Interviewer: The target is the DUF6415 family natural product biosynthesis protein from Streptomyces sp. NBC_01511.

Its sequence, possibly one domain of the protein, is: MRASASLMIGDDATSPTGAELDLLILQLRGHLNLLISELDDRDDPRARAGLGEARRRLSAGPSSLGPLRHAECLARSVQALCTHAERLAVTR

The starting minibinder is: MRRRRSLARFRGAYRRYRRELERLMRRAAKRSGRLAFAEFLADFERIIRYLAENPVPPRVRRRALRSLAEFARRFERAKDRYEARRR

Designer: Every structure and every effect on binding we discuss is computed rather than measured.

Interviewer: Is the first step, Glu39Gly/Leu51His, likely to make the binder stickier toward the target?

Designer: No, it is predicted to be far less sticky. Both positions lie in the binder's second helix, where Glu39 grazes target Arg29 and Asn33, and Leu51 rests against target Leu23. The variant has no reliable placement on the target. Glycine may loosen the helix, and histidine may be too polar beside a leucine, but the two effects cannot be separated.

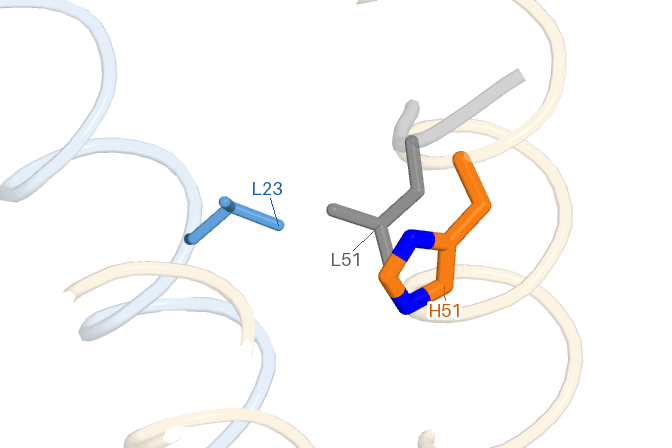
Leu51His overlaid on the earlier pose, with the old side chain gray, the new one orange and target Leu23 blue. Throughout, dashed lines are the polar contacts of just the one model drawn; the discussion ignores those that don't recur across predictions.

Interviewer: How does Ser32Arg/Val60Leu change binding?

Designer: It erodes predicted binding. Binder Ser32 hydrogen-bonds to target Asp40, whereas arginine only brushes that residue and target Arg55. In the third helix, Leu60 lies against target Glu20 as valine does. Salt bridges disappear elsewhere, from binder Lys30 to target Asp43 and from binder Arg59 and Arg63 to target Glu20, so the larger side chains may disturb nearby charge pairs.

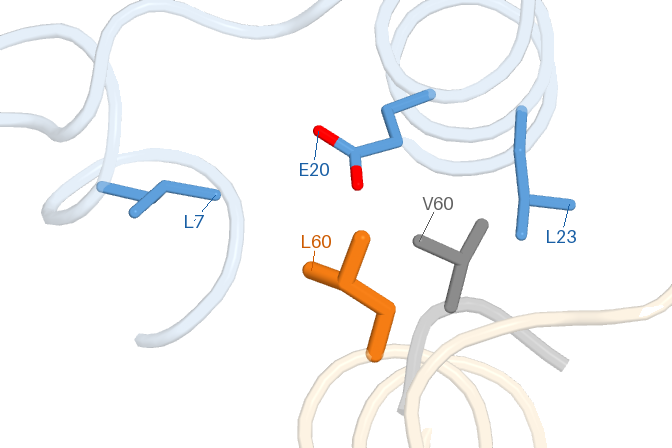
Val60Leu with target Leu7, Glu20 and Leu23.

Interviewer: Following Phe37Met/Arg74Leu, how does the binder compare with the starting design?

Designer: It is predicted to bind better and becomes the current lead. Binder Phe37 only skims target Leu34 and Ser37, while the flexible methionine settles against both. In the third helix, Leu74 keeps arginine's contacts with target Met1 and Leu34, and plausibly suits those greasy partners. This step alone cannot divide the credit, and both changes carry forward.

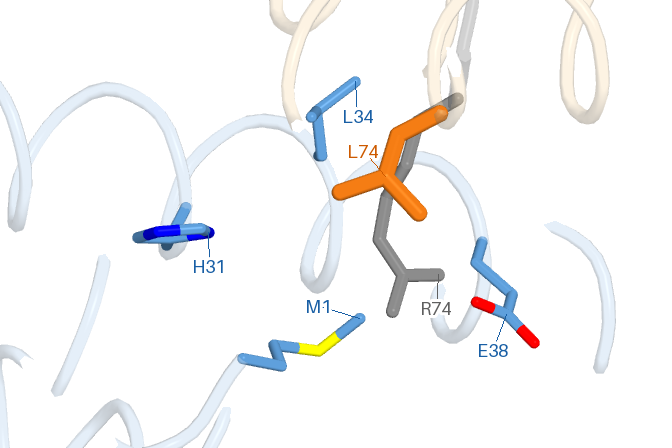
Arg74Leu with target Met1, His31, Leu34 and Glu38.

Interviewer: Is Asp43Ile/Ser67Ala likely to make it stickier?

Designer: No, the prediction is much weaker binding. Binder Asp43, in the second helix, sits against target Arg29 and Gly30, forming a salt bridge with the arginine and a hydrogen bond with target Asn33. Binder Ser67, in the third, hydrogen-bonds to target Gln27. Neither new side chain can make such bonds, and no convincing complex emerges.

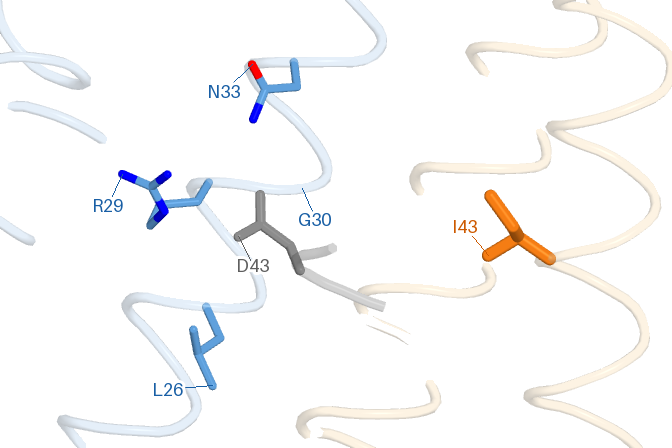
Asp43Ile overlaid on the earlier pose, with target Leu26, Arg29, Gly30 and Asn33.

Interviewer: What does Asp43Trp/Ile47Thr do to binding?

Designer: It sharply erodes modelled binding. Tryptophan replaces the aspartate's charge with bulk, while threonine puts a smaller, polar group where binder Ile47 meets target Leu26 and Gln27. Either could be responsible, and the variant's position is too uncertain to assign new contacts.

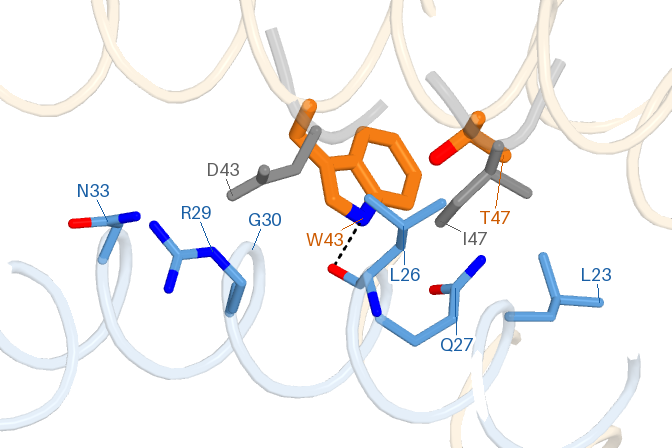
Asp43Trp/Ile47Thr with target Leu23, Leu26, Gln27, Arg29, Gly30 and Asn33.

Interviewer: How does Asp43Ile alone compare with the current lead?

Designer: It is expected to bind far worse. Even with binder Ser67 intact, there is no dependable docking arrangement. Isoleucine cannot pair with target Arg29 or hydrogen-bond to target Asn33, which suggests those polar links help anchor the binder.

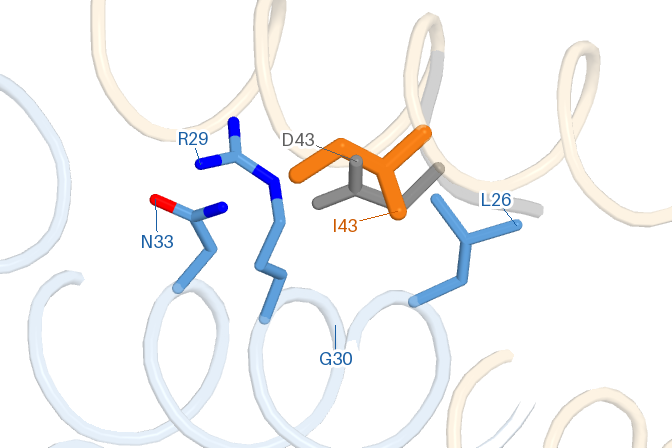
Asp43Ile superimposed on the earlier pose beside target Leu26, Arg29, Gly30 and Asn33.

Interviewer: Should we expect Phe40Val/Glu70Leu to make it stickier?

Designer: No, it is computed to be far less sticky. Binder Phe40, in the second helix, covers target Gly30 and Leu34, while valine meets Asn33 and Leu34. Glycine leaves room for a broad ring, and valine may be too short to fill it. In the third helix, Leu70 presses on target His31, which Glu70 only grazes. The loss could come from either change.

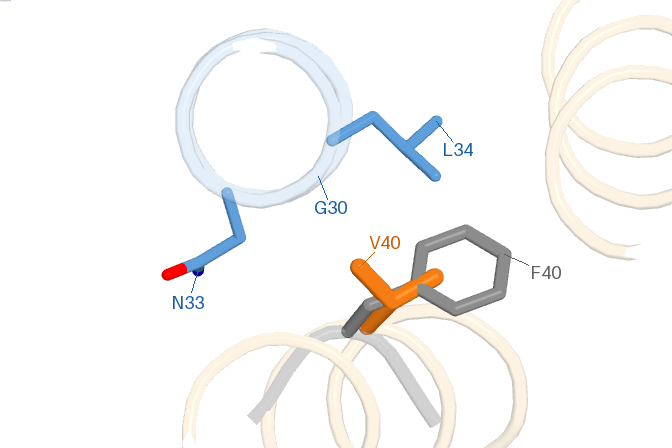
Phe40Val with target Gly30, Asn33 and Leu34.

Interviewer: Briefly, how does Asp43Glu/Leu74Phe affect binding?

Designer: It greatly weakens predicted binding. The variant finds no trustworthy fit. Glutamate keeps the charge but reaches farther, perhaps spoiling the geometry with target Arg29 and Asn33. Phenylalanine might instead crowd target Met1 and Leu34, so glutamate cannot be singled out.

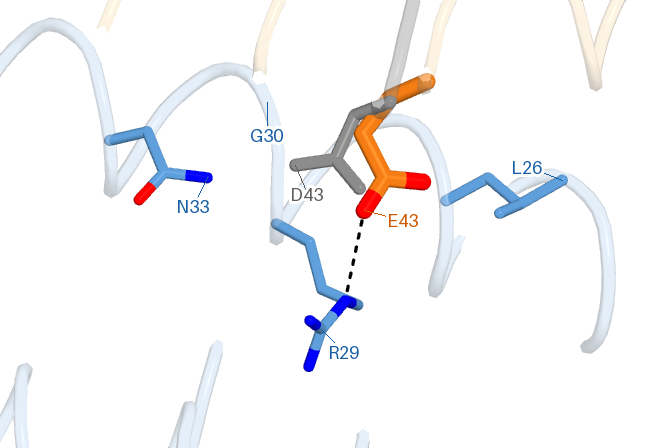
Asp43Glu with target Leu26, Arg29, Gly30 and Asn33.

Interviewer: After Ala64Leu/Phe71Leu, how does the binder stand against the current lead?

Designer: It is predicted to bind far worse. In the third helix, position 64 still meets target Leu23, and Leu71 keeps the ring's contacts with target Gly30 and His31 but loses Gln27. Some new packing appears elsewhere, yet binder Asp43 loses its hydrogen bond to target Asn33, and binder Tyr50 its bond to target Asp22. Redistributing bulk on one helix may unsettle its neighbour.

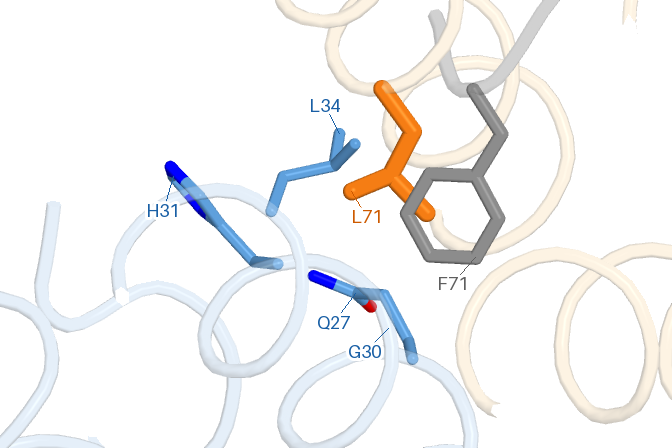
Phe71Leu with target Gln27, Gly30, His31 and Leu34.

Interviewer: Is Asp43Trp by itself likely to make it stickier?

Designer: No, far less sticky, by the prediction. Binder Ile47 is retained this time, and still no clear binding mode appears. Like isoleucine, a large aromatic side chain seems unable to substitute for the bonds to target Arg29 and Asn33.

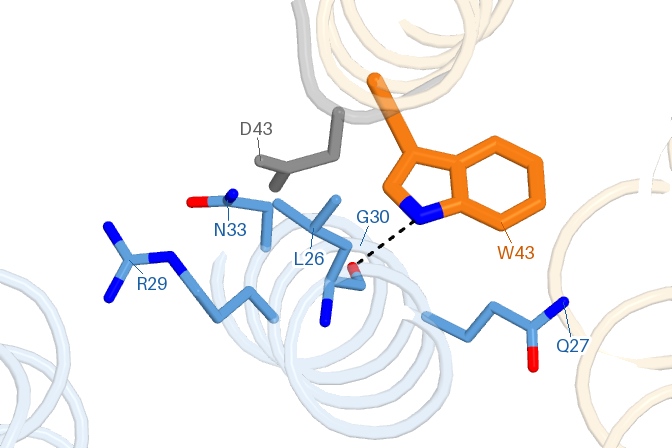
Asp43Trp with target Leu26, Gln27, Arg29, Gly30 and Asn33.

Interviewer: How does Ala64Lys/Phe71Val alter binding?

Designer: It severely erodes computed binding. Lysine brings a long, charged chain to where alanine meets target Leu23, and valine removes the ring lying across target Gln27, Gly30 and His31. Both are plausible liabilities, but the variant cannot be placed well enough to tell.

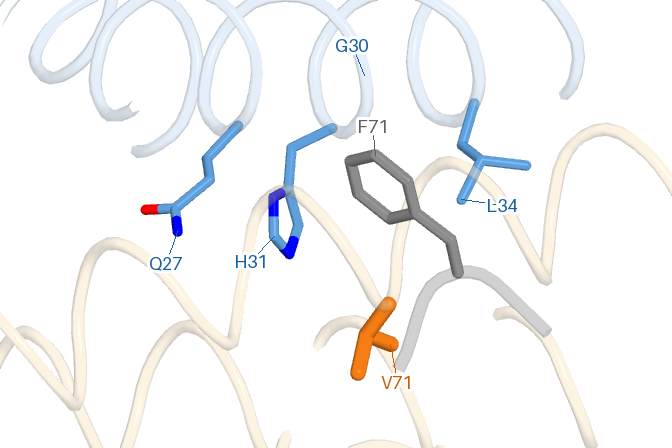
Phe71Val with target Gln27, Gly30, His31 and Leu34.

Interviewer: Following Arg46Gly, how does the binder compare?

Designer: It is predicted to bind better, so Gly46 joins Met37 and Leu74 in the current lead. Binder Arg46, in the second helix, leans on target Leu26 but also holds its positive charge near target Arg29. Glycine gives up most of that packing, and binder Asp43 gains a hydrogen bond to the backbone of target Gly30. Relief from repulsion probably outweighs the lost contact.

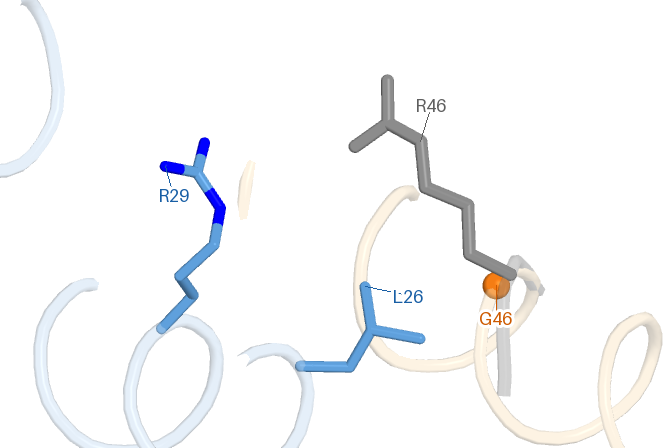
Arg46Gly with target Leu26 and Arg29.

Interviewer: Is Glu39Leu likely to make this design stickier?

Designer: No, it is expected to be much less sticky. Binder Glu39 only brushes target Arg29 and Asn33, and leucine makes no lasting contact. Yet the binder shifts, and its Lys30, Ser32 and Ala36 lose their links to target Asp43, Asp40 and Ile36, respectively. Glutamate's faint contacts do not explain so large an effect, though its charge may complement target Arg29 from a distance.

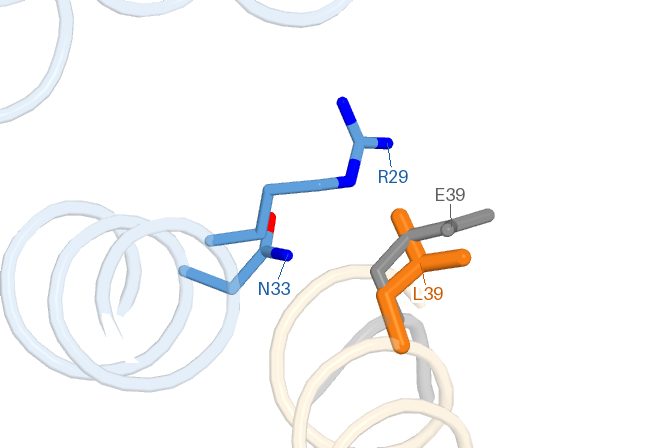
Glu39Leu with target Arg29 and Asn33.

Interviewer: What is the effect of Asp43Ile/Ala78Ile on binding?

Designer: Predicted binding falls steeply. The binder moves, with Ile43 lying against target Leu26, Arg29 and Gly30 but making none of aspartate's polar bonds. In the third helix, Ile78 just reaches target Leu34, where alanine has no steady partner, and binder Met37 loses target Ser37. Nonpolar contact again looks like a poor exchange for the aspartate.

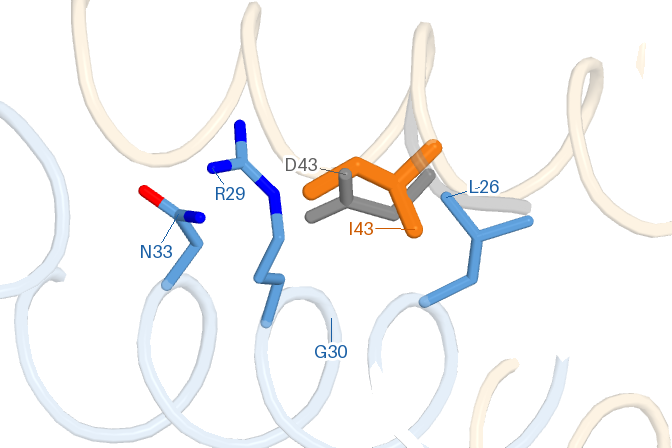
Asp43Ile with target Leu26, Arg29, Gly30 and Asn33.

Interviewer: With Ser67Ala alone, how does it compare with the current lead?

Designer: It is modelled as binding far worse. Alanine lacks only the hydroxyl that hydrogen-bonds to target Gln27, yet the binder no longer has a well-defined position. That points to an important bond, perhaps because it satisfies a polar group enclosed by the interface.

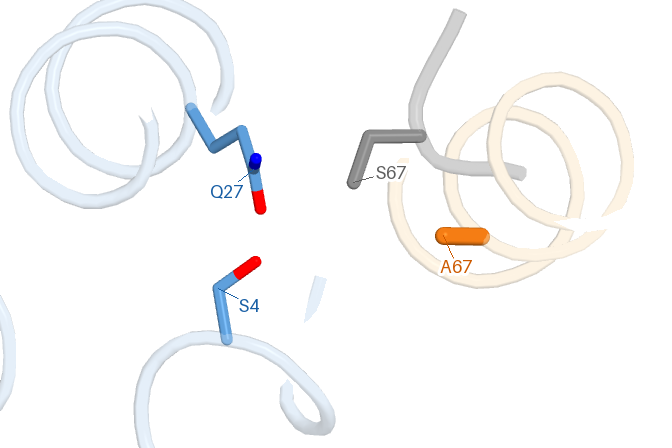
Ser67Ala overlaid on the earlier pose, with target Ser4 and Gln27.

Interviewer: Is Gly33Pro likely to make the binder stickier?

Designer: No, it is predicted to be far less sticky. Binder Gly33, early in the second helix, lightly touches target Ser37 and Asp40. With proline, no credible complex forms. Its rigid ring may distort the helix or crowd this close approach, although the contacts cannot settle that.

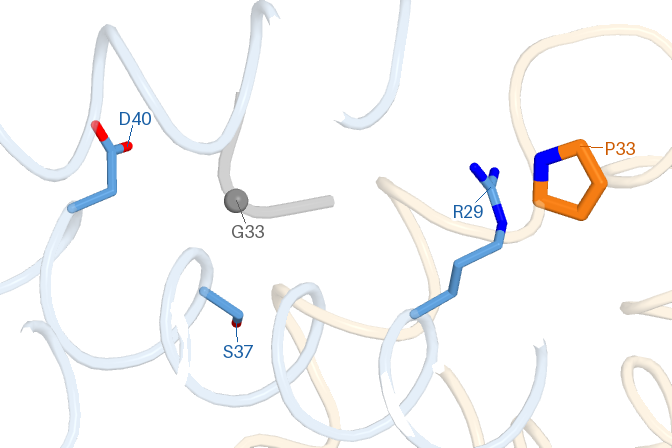
Gly33Pro overlaid on the earlier pose, with target Arg29, Ser37 and Asp40.

Interviewer: How does Ser32Arg/Glu39Leu change binding?

Designer: It strongly erodes expected binding. Arg32 gives up serine's hydrogen bond to target Asp40 and sits near the like-charged target Arg55. Leu39 only skims target Asn33, and binder Lys30 loses its salt bridge to target Asp43. Repulsion may contribute, but Glu39Leu is already very costly alone.

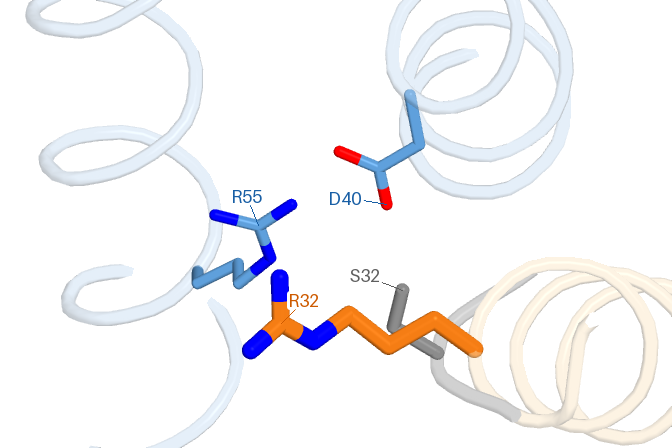
Ser32Arg with target Asp40 and Arg55.

Interviewer: Following Met37Phe, how does the binder compare?

Designer: It is predicted to bind worse, so methionine stays. This reversal isolates position 37 and supports a contribution from methionine to the earlier gain. Here both side chains rest against target Leu34 and Ser37, so the contacts do not explain the difference. Methionine may simply adapt to the surface more easily.

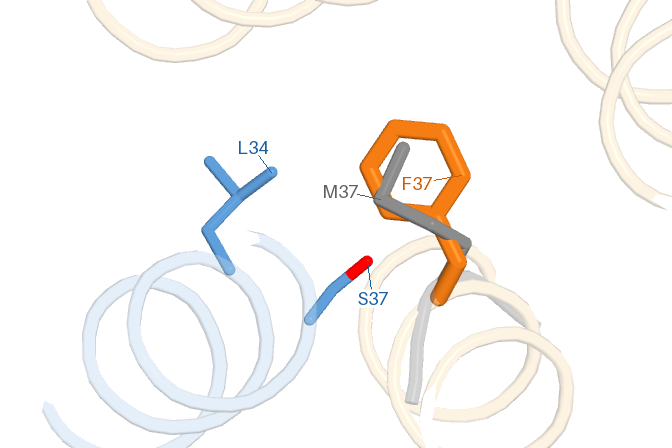
Met37Phe with target Leu34 and Ser37.

Interviewer: Is Leu51Ile likely to make it stickier?

Designer: No, predicted binding is about unchanged, and the current lead keeps leucine. Either side chain sits against target Leu23, suggesting that this spot accepts different hydrophobic shapes of similar size.

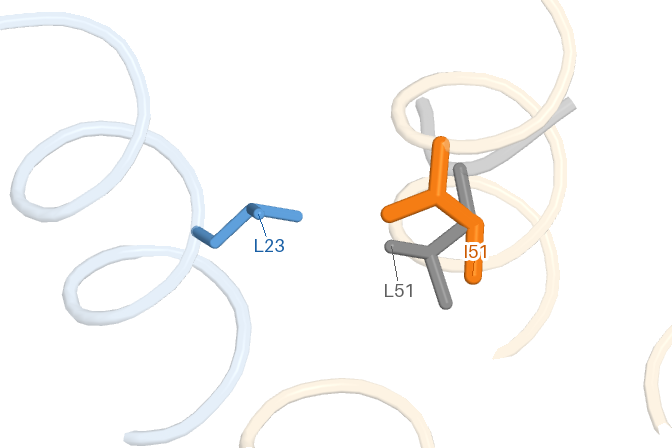
Leu51Ile with target Leu23.

Interviewer: Which design comes out best overall?

Designer: The one carrying Phe37Met/Arg46Gly/Arg74Leu. It is predicted to bind far better than the start, with a confidently modelled interface.

Its sequence is: MRRRRSLARFRGAYRRYRRELERLMRRAAKRSGRLAMAEFLADFEGIIRYLAENPVPPRVRRRALRSLAEFARLFERAKDRYEARRR

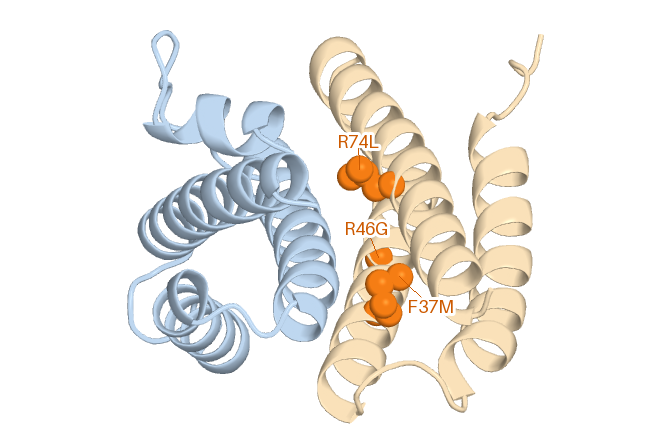
The whole final complex, with the target pale blue, the binder pale orange and the changes Phe37Met/Arg46Gly/Arg74Leu marked by orange spheres.

Interviewer: What does this target want from a binder?

Designer: The predictions favor two helices with well-placed polar anchors. Binder Asp43 engages target Arg29, Asn33 and the Gly30 backbone, while the hydroxyl of binder Ser67 meets target Gln27. Near target Arg29, they favor keeping binder Glu39 and removing the arginine at binder position 46, where glycine is the only alternative tried.

Around those anchors, they favor hydrophobic packing, with methionine at binder position 37 against target Leu34, and leucine or isoleucine at 51 against target Leu23. Binder Phe40 and Phe71 over target Gly30, along with binder Ser32, Ile47, the small Ala64 and Leu74, also look worth keeping, though that evidence comes only from paired changes.

They disfavor nonpolar replacements for binder Glu39, Asp43 or Ser67, proline at 33 and, less certainly, arginine at 32 or smaller side chains at 40 and 71. Even a residue that hardly touches the target can matter greatly to predicted binding.